How does a small helical protein hold on to a surface that is part oily and part polar? On this target, a PD-(D/E)XK nuclease domain-containing protein, helices expose aromatic and aliphatic side chains between charged residues, beside a loop rich in threonine and glycine. A binder must cover the nonpolar groups while compensating any polar group it cuts off from water.

Target sequence: MTRDTSTGKVFEQTVLPALEHANYRYRKQVYIGLKPNGRKHIVDLIIYKDDRSKILVSKKWQQANGTAEEKIPFEVIMLARACKQYGYKSAYLVLGGTEDNHRLGTTGWTLRQWYLSGELSQWITDNNLVKIIGFEDFIASINRHEI

Starting 70-residue minibinder: SEFDEQLEKILEQFTPEEQRVIKKYARRLYKAMMQDTDEGAKEMIKYFSLLKQEMGPENFEKFLLLFFSQ

All structures and outcomes here are model predictions, untested by experiment. Each variant is made from and compared with the reference, the best design so far. Target residues are marked as such, and all others are the binder's.

## Variant 1

Q: Is Asp36→Leu/Asp38→Glu/Lys52→Leu a gain or a loss for binding?

A: A large predicted loss. In the reference, Asp36 grazes the target loop, Asp38 hydrogen-bonds to target Gly105 and Thr110, and Lys52 rests against target Trp123. The variant has no reliable placement, and no single replacement can be blamed.

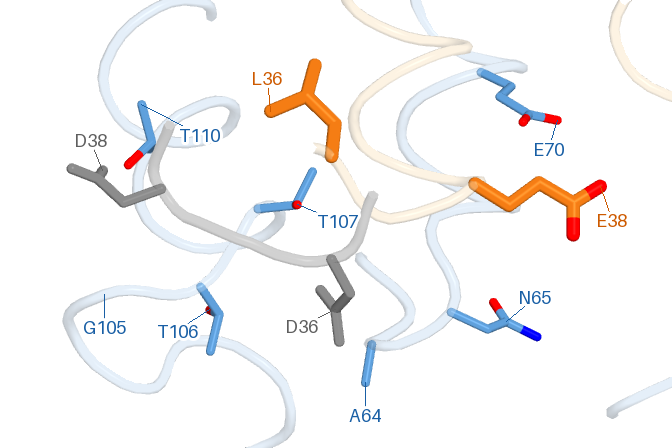
Asp36→Leu/Asp38→Glu overlaid on the earlier pose, with old side chains gray, new ones orange and target residues, including Gly105, Thr107 and Thr110, blue. Here and below, any dashes link polar atoms that lie close in one sampled model; the text goes by what most predictions agree on, which may be fewer bonds.

## Variant 2

Q: Any binding benefit from Thr37→Gly/Ile45→Ala/Glu61→Leu?

A: None. It is a major predicted liability, and no convincing complex forms. Leucine cannot keep Glu61's salt bridge to target Arg81, alanine offers target Trp114 less surface than Ile45 does, and glycine may loosen the backbone that bonds to target Thr107. Any of these could contribute.

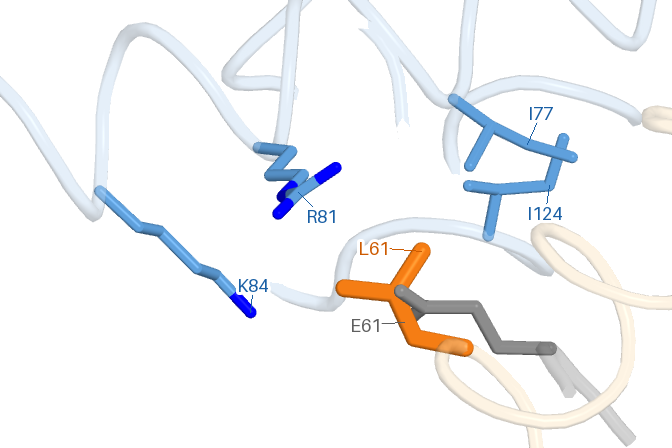
Glu61→Leu beside target Ile77, Arg81 and Ile124.

## Variant 3

Q: If we make Phe68→Ile, do we lose affinity?

A: Yes, predicted affinity falls. Phe68, in helix 4, lies against target Glu70 and Pro73. The variant cannot be placed with confidence, but a shorter, branched side chain plausibly lacks the ring's reach.

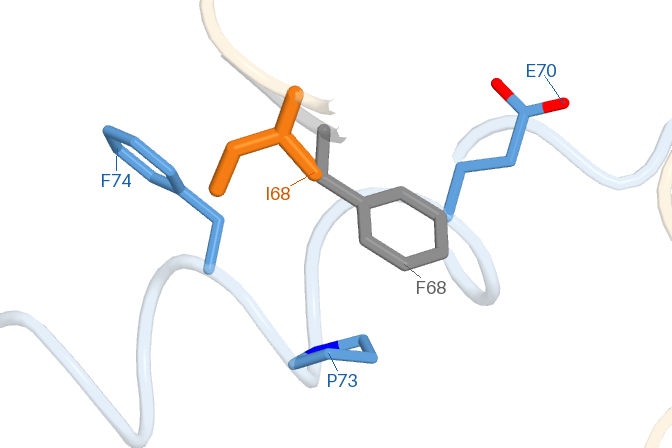
Phe68→Ile overlaid on the earlier pose, near target Glu70, Pro73 and Phe74.

## Variant 4

Q: Before I order Ile45→Tyr/Ser49→Tyr/Phe68→Met, does it hurt binding?

A: Yes, modelled binding suffers badly. The original residues meet target Trp114, Trp123 and the Glu70 and Pro73 patch, respectively. Two tyrosines may crowd helix 3 against the tryptophans, and the ring at 68 is gone again, but without a dependable pose the cause stays open.

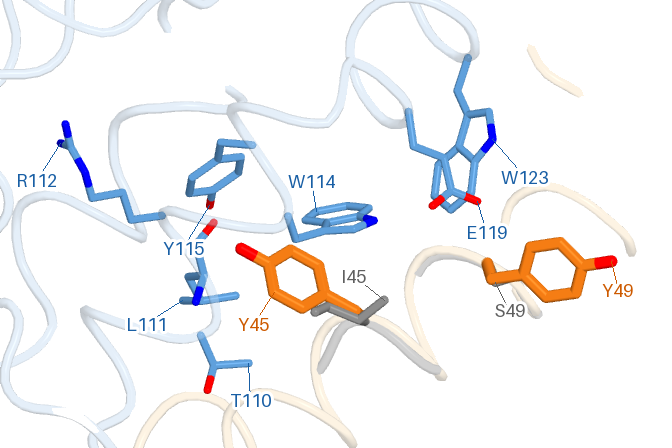
Ile45→Tyr/Ser49→Tyr overlaid on the earlier pose, near target Trp114 and Trp123.

## Variant 5

Q: Would you call Leu64→Ile a gain or a loss?

A: A predicted gain, and it becomes the reference. This helix 4 position keeps target Ile77 and trades target Ile124 for Pro73. Leu65 picks up target Met78, while Phe68 exchanges target Pro73 for Phe74. Branching nearer the backbone seems to seat the helix better without sacrificing nonpolar character.

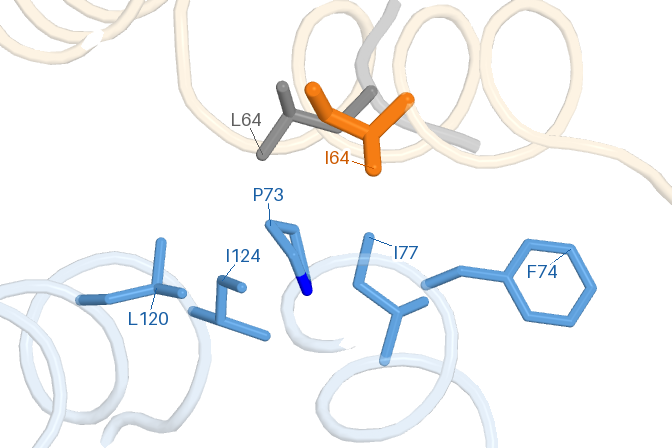
Leu64→Ile among target Pro73, Phe74, Ile77 and Ile124.

## Variant 6

Q: Any benefit from Asp38→Glu/Met44→Ile/Pro57→Ser?

A: Yes, a predicted benefit, and all three are carried forward. Glu38 keeps the backbone bond to target Gly105 but now leans on target Thr110 instead of hydrogen-bonding to it. Ile44 meets target Leu111 as methionine did. Ser57 brushes target Trp123, which Phe48 now also contacts, while Asp36 loses a hydrogen bond to target Thr107. Better packing may outweigh the lost bonds, though the credit cannot be divided.

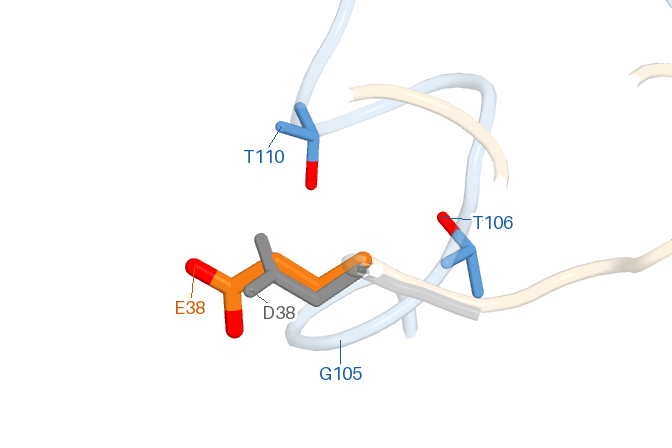
Asp38→Glu beside target Gly105, Thr106 and Thr110.

## Variant 7

Q: If we make Asp36→Gly, does affinity drop?

A: Yes, computed affinity falls sharply, leaving no trustworthy pose. Loop residue Asp36 sits against target Thr106 and hydrogen-bonds to the backbone of target Thr107. Glycine removes that side chain and adds flexibility, probably unsettling the pairing of the two loops.

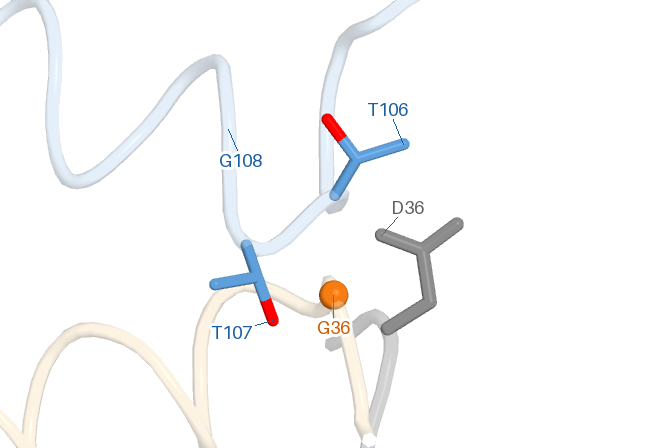
Asp36→Gly overlaid on the earlier pose, near target Thr106 and Thr107.

## Variant 8

Q: Before Asp36→Glu/Phe60→Ser/Ile64→Asn goes on the order sheet, does it harm binding?

A: Yes, predicted binding suffers greatly, and the binder sits differently. Glu36 leaves the target loop to hydrogen-bond with target Gln63, Ile72 and Tyr115. Ser60 loses phenylalanine's contact with target Trp123, and Asn64 only skims target Ile77 and Ile124. Making two nonpolar positions polar likely weakens helix 4's hold.

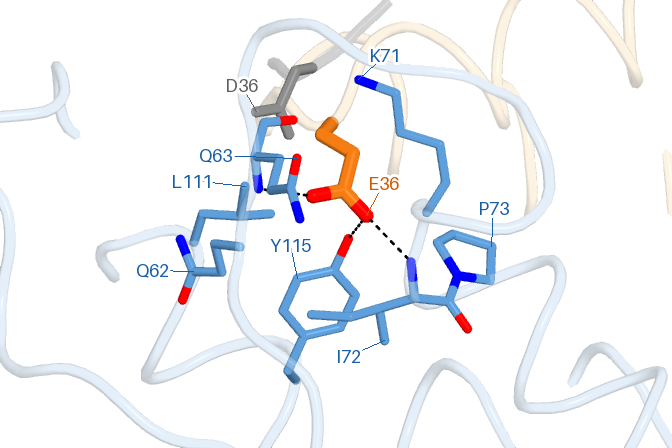
Asp36→Glu near target Gln63, Ile72 and Tyr115, with the old binder overlaid on the new pose.

## Variant 9

Q: In your view, is Leu65→Lys a gain or a loss?

A: A heavy predicted loss, with no settled placement. Leu65 nestles among target Pro36, Phe74, Ile77, Met78 and Arg81. Lysine would presumably bury a positive charge in this mostly oily patch, next to an arginine.

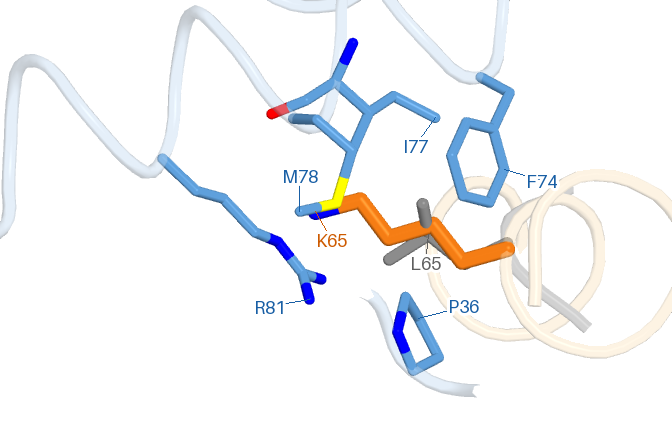
Leu65→Lys overlaid on the earlier pose, near target Phe74, Met78 and Arg81.

## Variant 10

Q: Does Glu61→Trp bring any binding benefit?

A: None. It is a severe modelled liability. Glu61's contact with target Ile77 and salt bridge to target Arg81 give way to tryptophan lying against target Ile124 and Thr125. The pose shifts: Met33 and Met34 gain contacts, but residues 36 to 38 lose hydrogen bonds to the target loop. Lost charge, added bulk or both apparently disturb the far end of the interface.

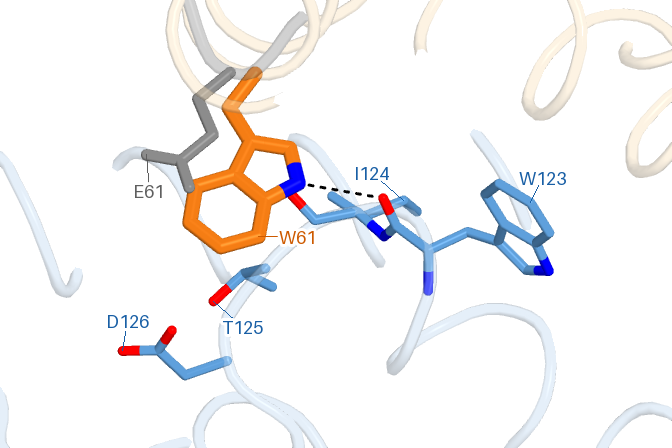
Glu61→Trp near target Ile124 and Thr125, with the old binder overlaid on the new pose.

## Variant 11

Q: Do we lose affinity with Glu38→Asp/Ala41→Leu/Leu65→Lys?

A: Yes, predicted affinity falls steeply, and the pose is uncertain. Asp38 restores an earlier residue, while Leu41 adds bulk where alanine fits against target Thr107, Thr110 and Leu111. Lys65 is damaging alone and could suffice to explain this.

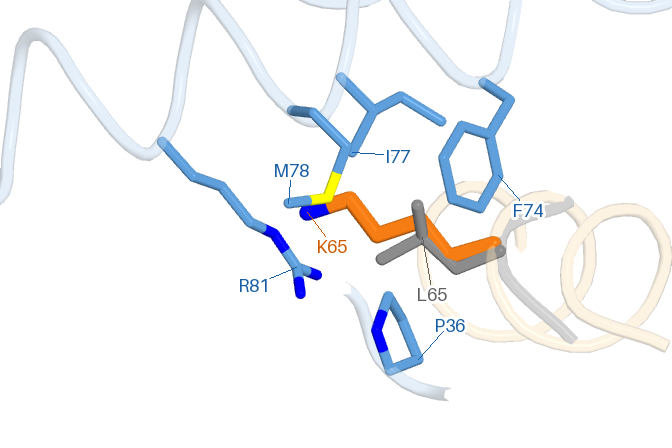
Leu65→Lys overlaid on the earlier pose, among target Pro36, Phe74 and Ile77.

## Variant 12

Q: Before I order Glu38→Trp/Ile44→Arg/Ser57→Asp, will binding suffer?

A: Yes, it is predicted to suffer severely, and no clear pose emerges. Tryptophan adds bulk near target Gly105, arginine puts charge where Ile44 meets target Leu111, and aspartate puts charge near target Trp123. Their effects cannot be separated.

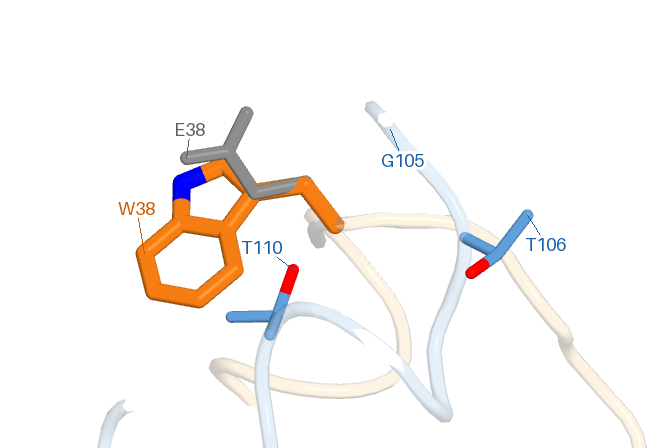
Glu38→Trp overlaid on the earlier pose, near target Gly105 and Thr110.

## Variant 13

Q: Is Lys23→Glu/Ala41→Gly/Lys52→Ala a gain or a loss?

A: A computed gain, making this the reference. Position 23, in helix 2, has no lasting target contact either way. Gly41 only grazes the residues alanine pressed against, and Ala52 still meets target Trp123. That tryptophan loses Phe48 but gains contact with Gln53 and a hydrogen bond from Ser57 to its backbone, while Phe60 reaches target Ile124. Smaller side chains may let helix 3 settle more favorably, though none is tested alone.

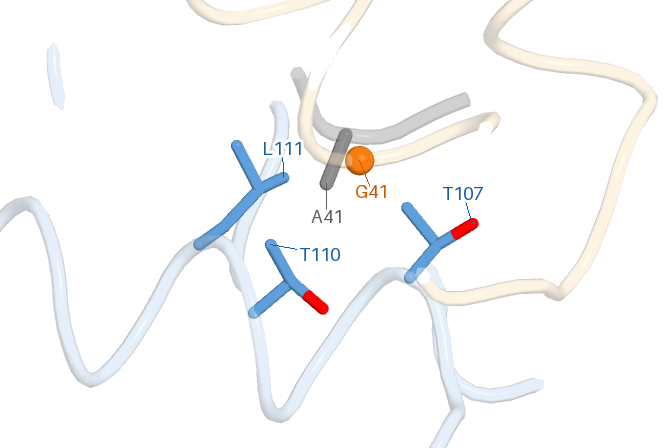
Ala41→Gly facing target Thr107, Thr110 and Leu111.

## Variant 14

Q: Any binding benefit from Gly41→Leu/Ser69→Lys/Gln70→Leu?

A: None. It is a large predicted liability. Leu41 presses on target Thr107 and Leu111, Lys69 meets target Asn37 more fully, and position 70 stays unengaged. Meanwhile Gln35, Asp36 and Thr37 each lose a hydrogen bond to target Thr107, suggesting that bulk at 41 wedges the loops apart.

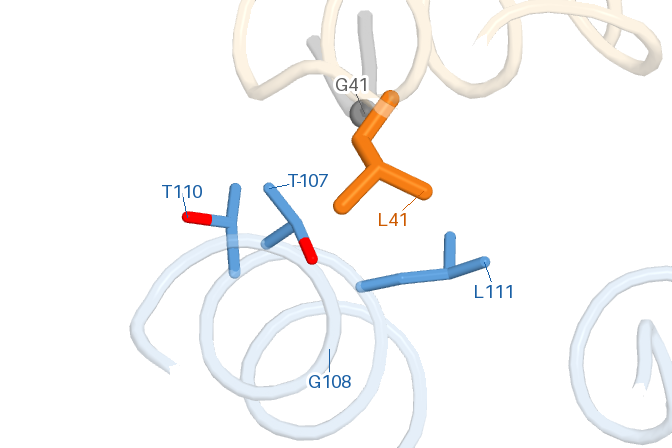
Gly41→Leu facing target Thr107, Thr110 and Leu111.

## Variant 15

Q: If we make Glu38→Asn/Ile45→Leu/Ile64→Trp, do we lose affinity?

A: Yes, expected affinity falls a long way. Ile64 fits against target Pro73, Phe74 and Ile77, where tryptophan may be too large. With no reliable pose, the changes at 38, beside target Gly105, and 45, against target Leu111 and Trp114, also remain suspects.

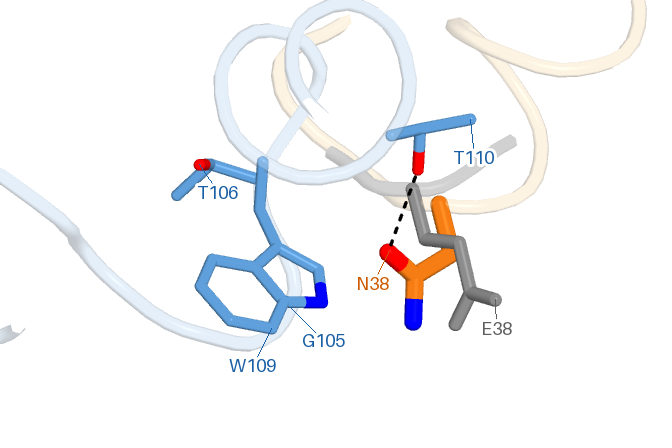
Glu38→Asn beside target Gly105, Thr106 and Thr110.

## Variant 16

Q: Before I put Thr37→Ser on the order sheet, does it hurt binding?

A: No, it is predicted to be essentially neutral, and the reference keeps Thr37. Both residues bond to target Thr107 through their backbone, so threonine's methyl group appears dispensable.

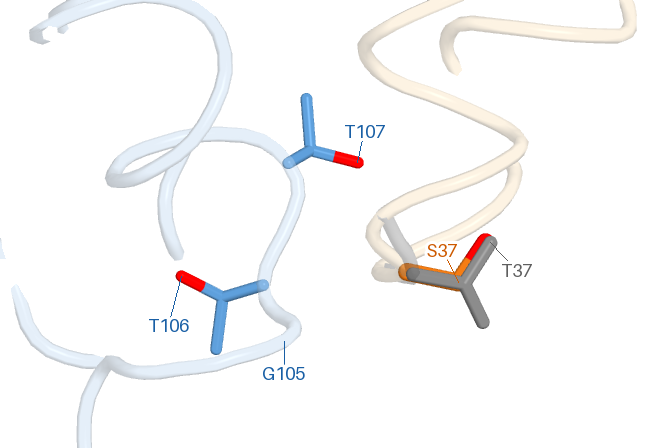
Thr37→Ser beside target Gly105, Thr106 and Thr107.

## Variant 17

Q: Would you judge Phe48→Ser/Ser49→Gln/Ser69→Gln a gain or a loss?

A: A predicted loss. Phe48 covers target Pro73 and Trp114, whereas serine hardly reaches the latter. Gln49 keeps target Trp123 and adds target Trp114, and position 69 remains peripheral. The extra glutamine contact probably cannot make up for the missing ring.

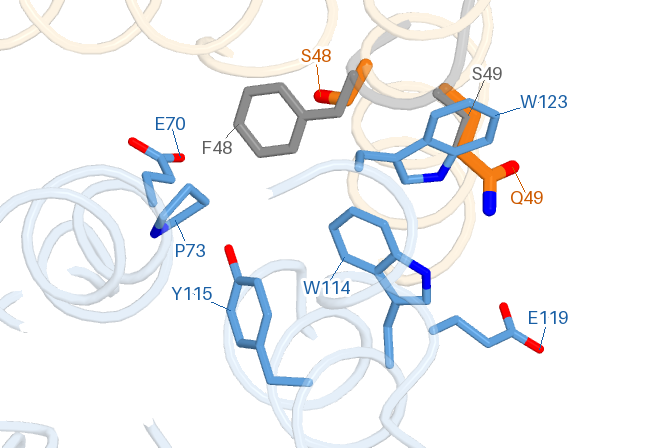
Phe48→Ser/Ser49→Gln near target Pro73, Trp114 and Trp123.

## What this target wants

The overall best is variant 13, predicted to be far better than the start. It carries Lys23→Glu/Asp38→Glu/Ala41→Gly/Met44→Ile/Lys52→Ala/Pro57→Ser/Leu64→Ile.

Final sequence: SEFDEQLEKILEQFTPEEQRVIEKYARRLYKAMMQDTEEGGKEIIKYFSLLAQEMGSENFEKFILLFFSQ

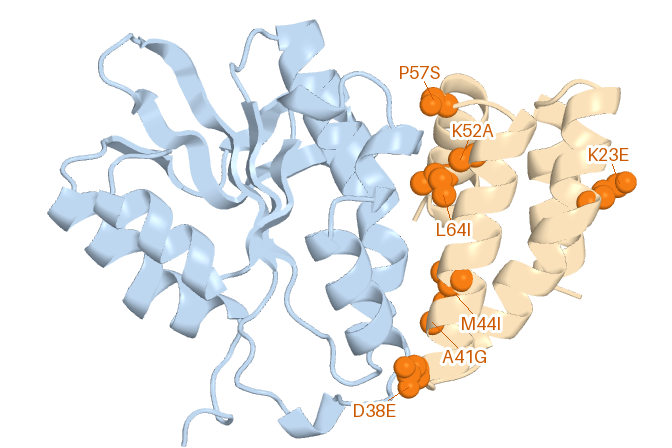
The final complex, with the target pale blue, the binder pale orange and side chains that differ from the start as orange spheres.

The predictions favor a closely fitted nonpolar face. Ile64, Leu65 and aromatic Phe68 cover the target helix around Phe74, while Ile44, Ile45, Phe48 and Phe60 cover target Leu111, Trp114 and Trp123. Single replacements support the choices at 64, 65 and 68, and the others rest on contacts and combined changes.

They also favor polar anchors at both ends: Glu61 paired with target Arg81, and Asp36 and its neighboring backbone bonded to the target loop. Threonine or serine serves at 37, and glycine or alanine appears to suit 41. The models argue against glycine at 36, charge at 65 and tryptophan at 61 and, less directly, against bulk at 41 or 64 and polar residues on the nonpolar face.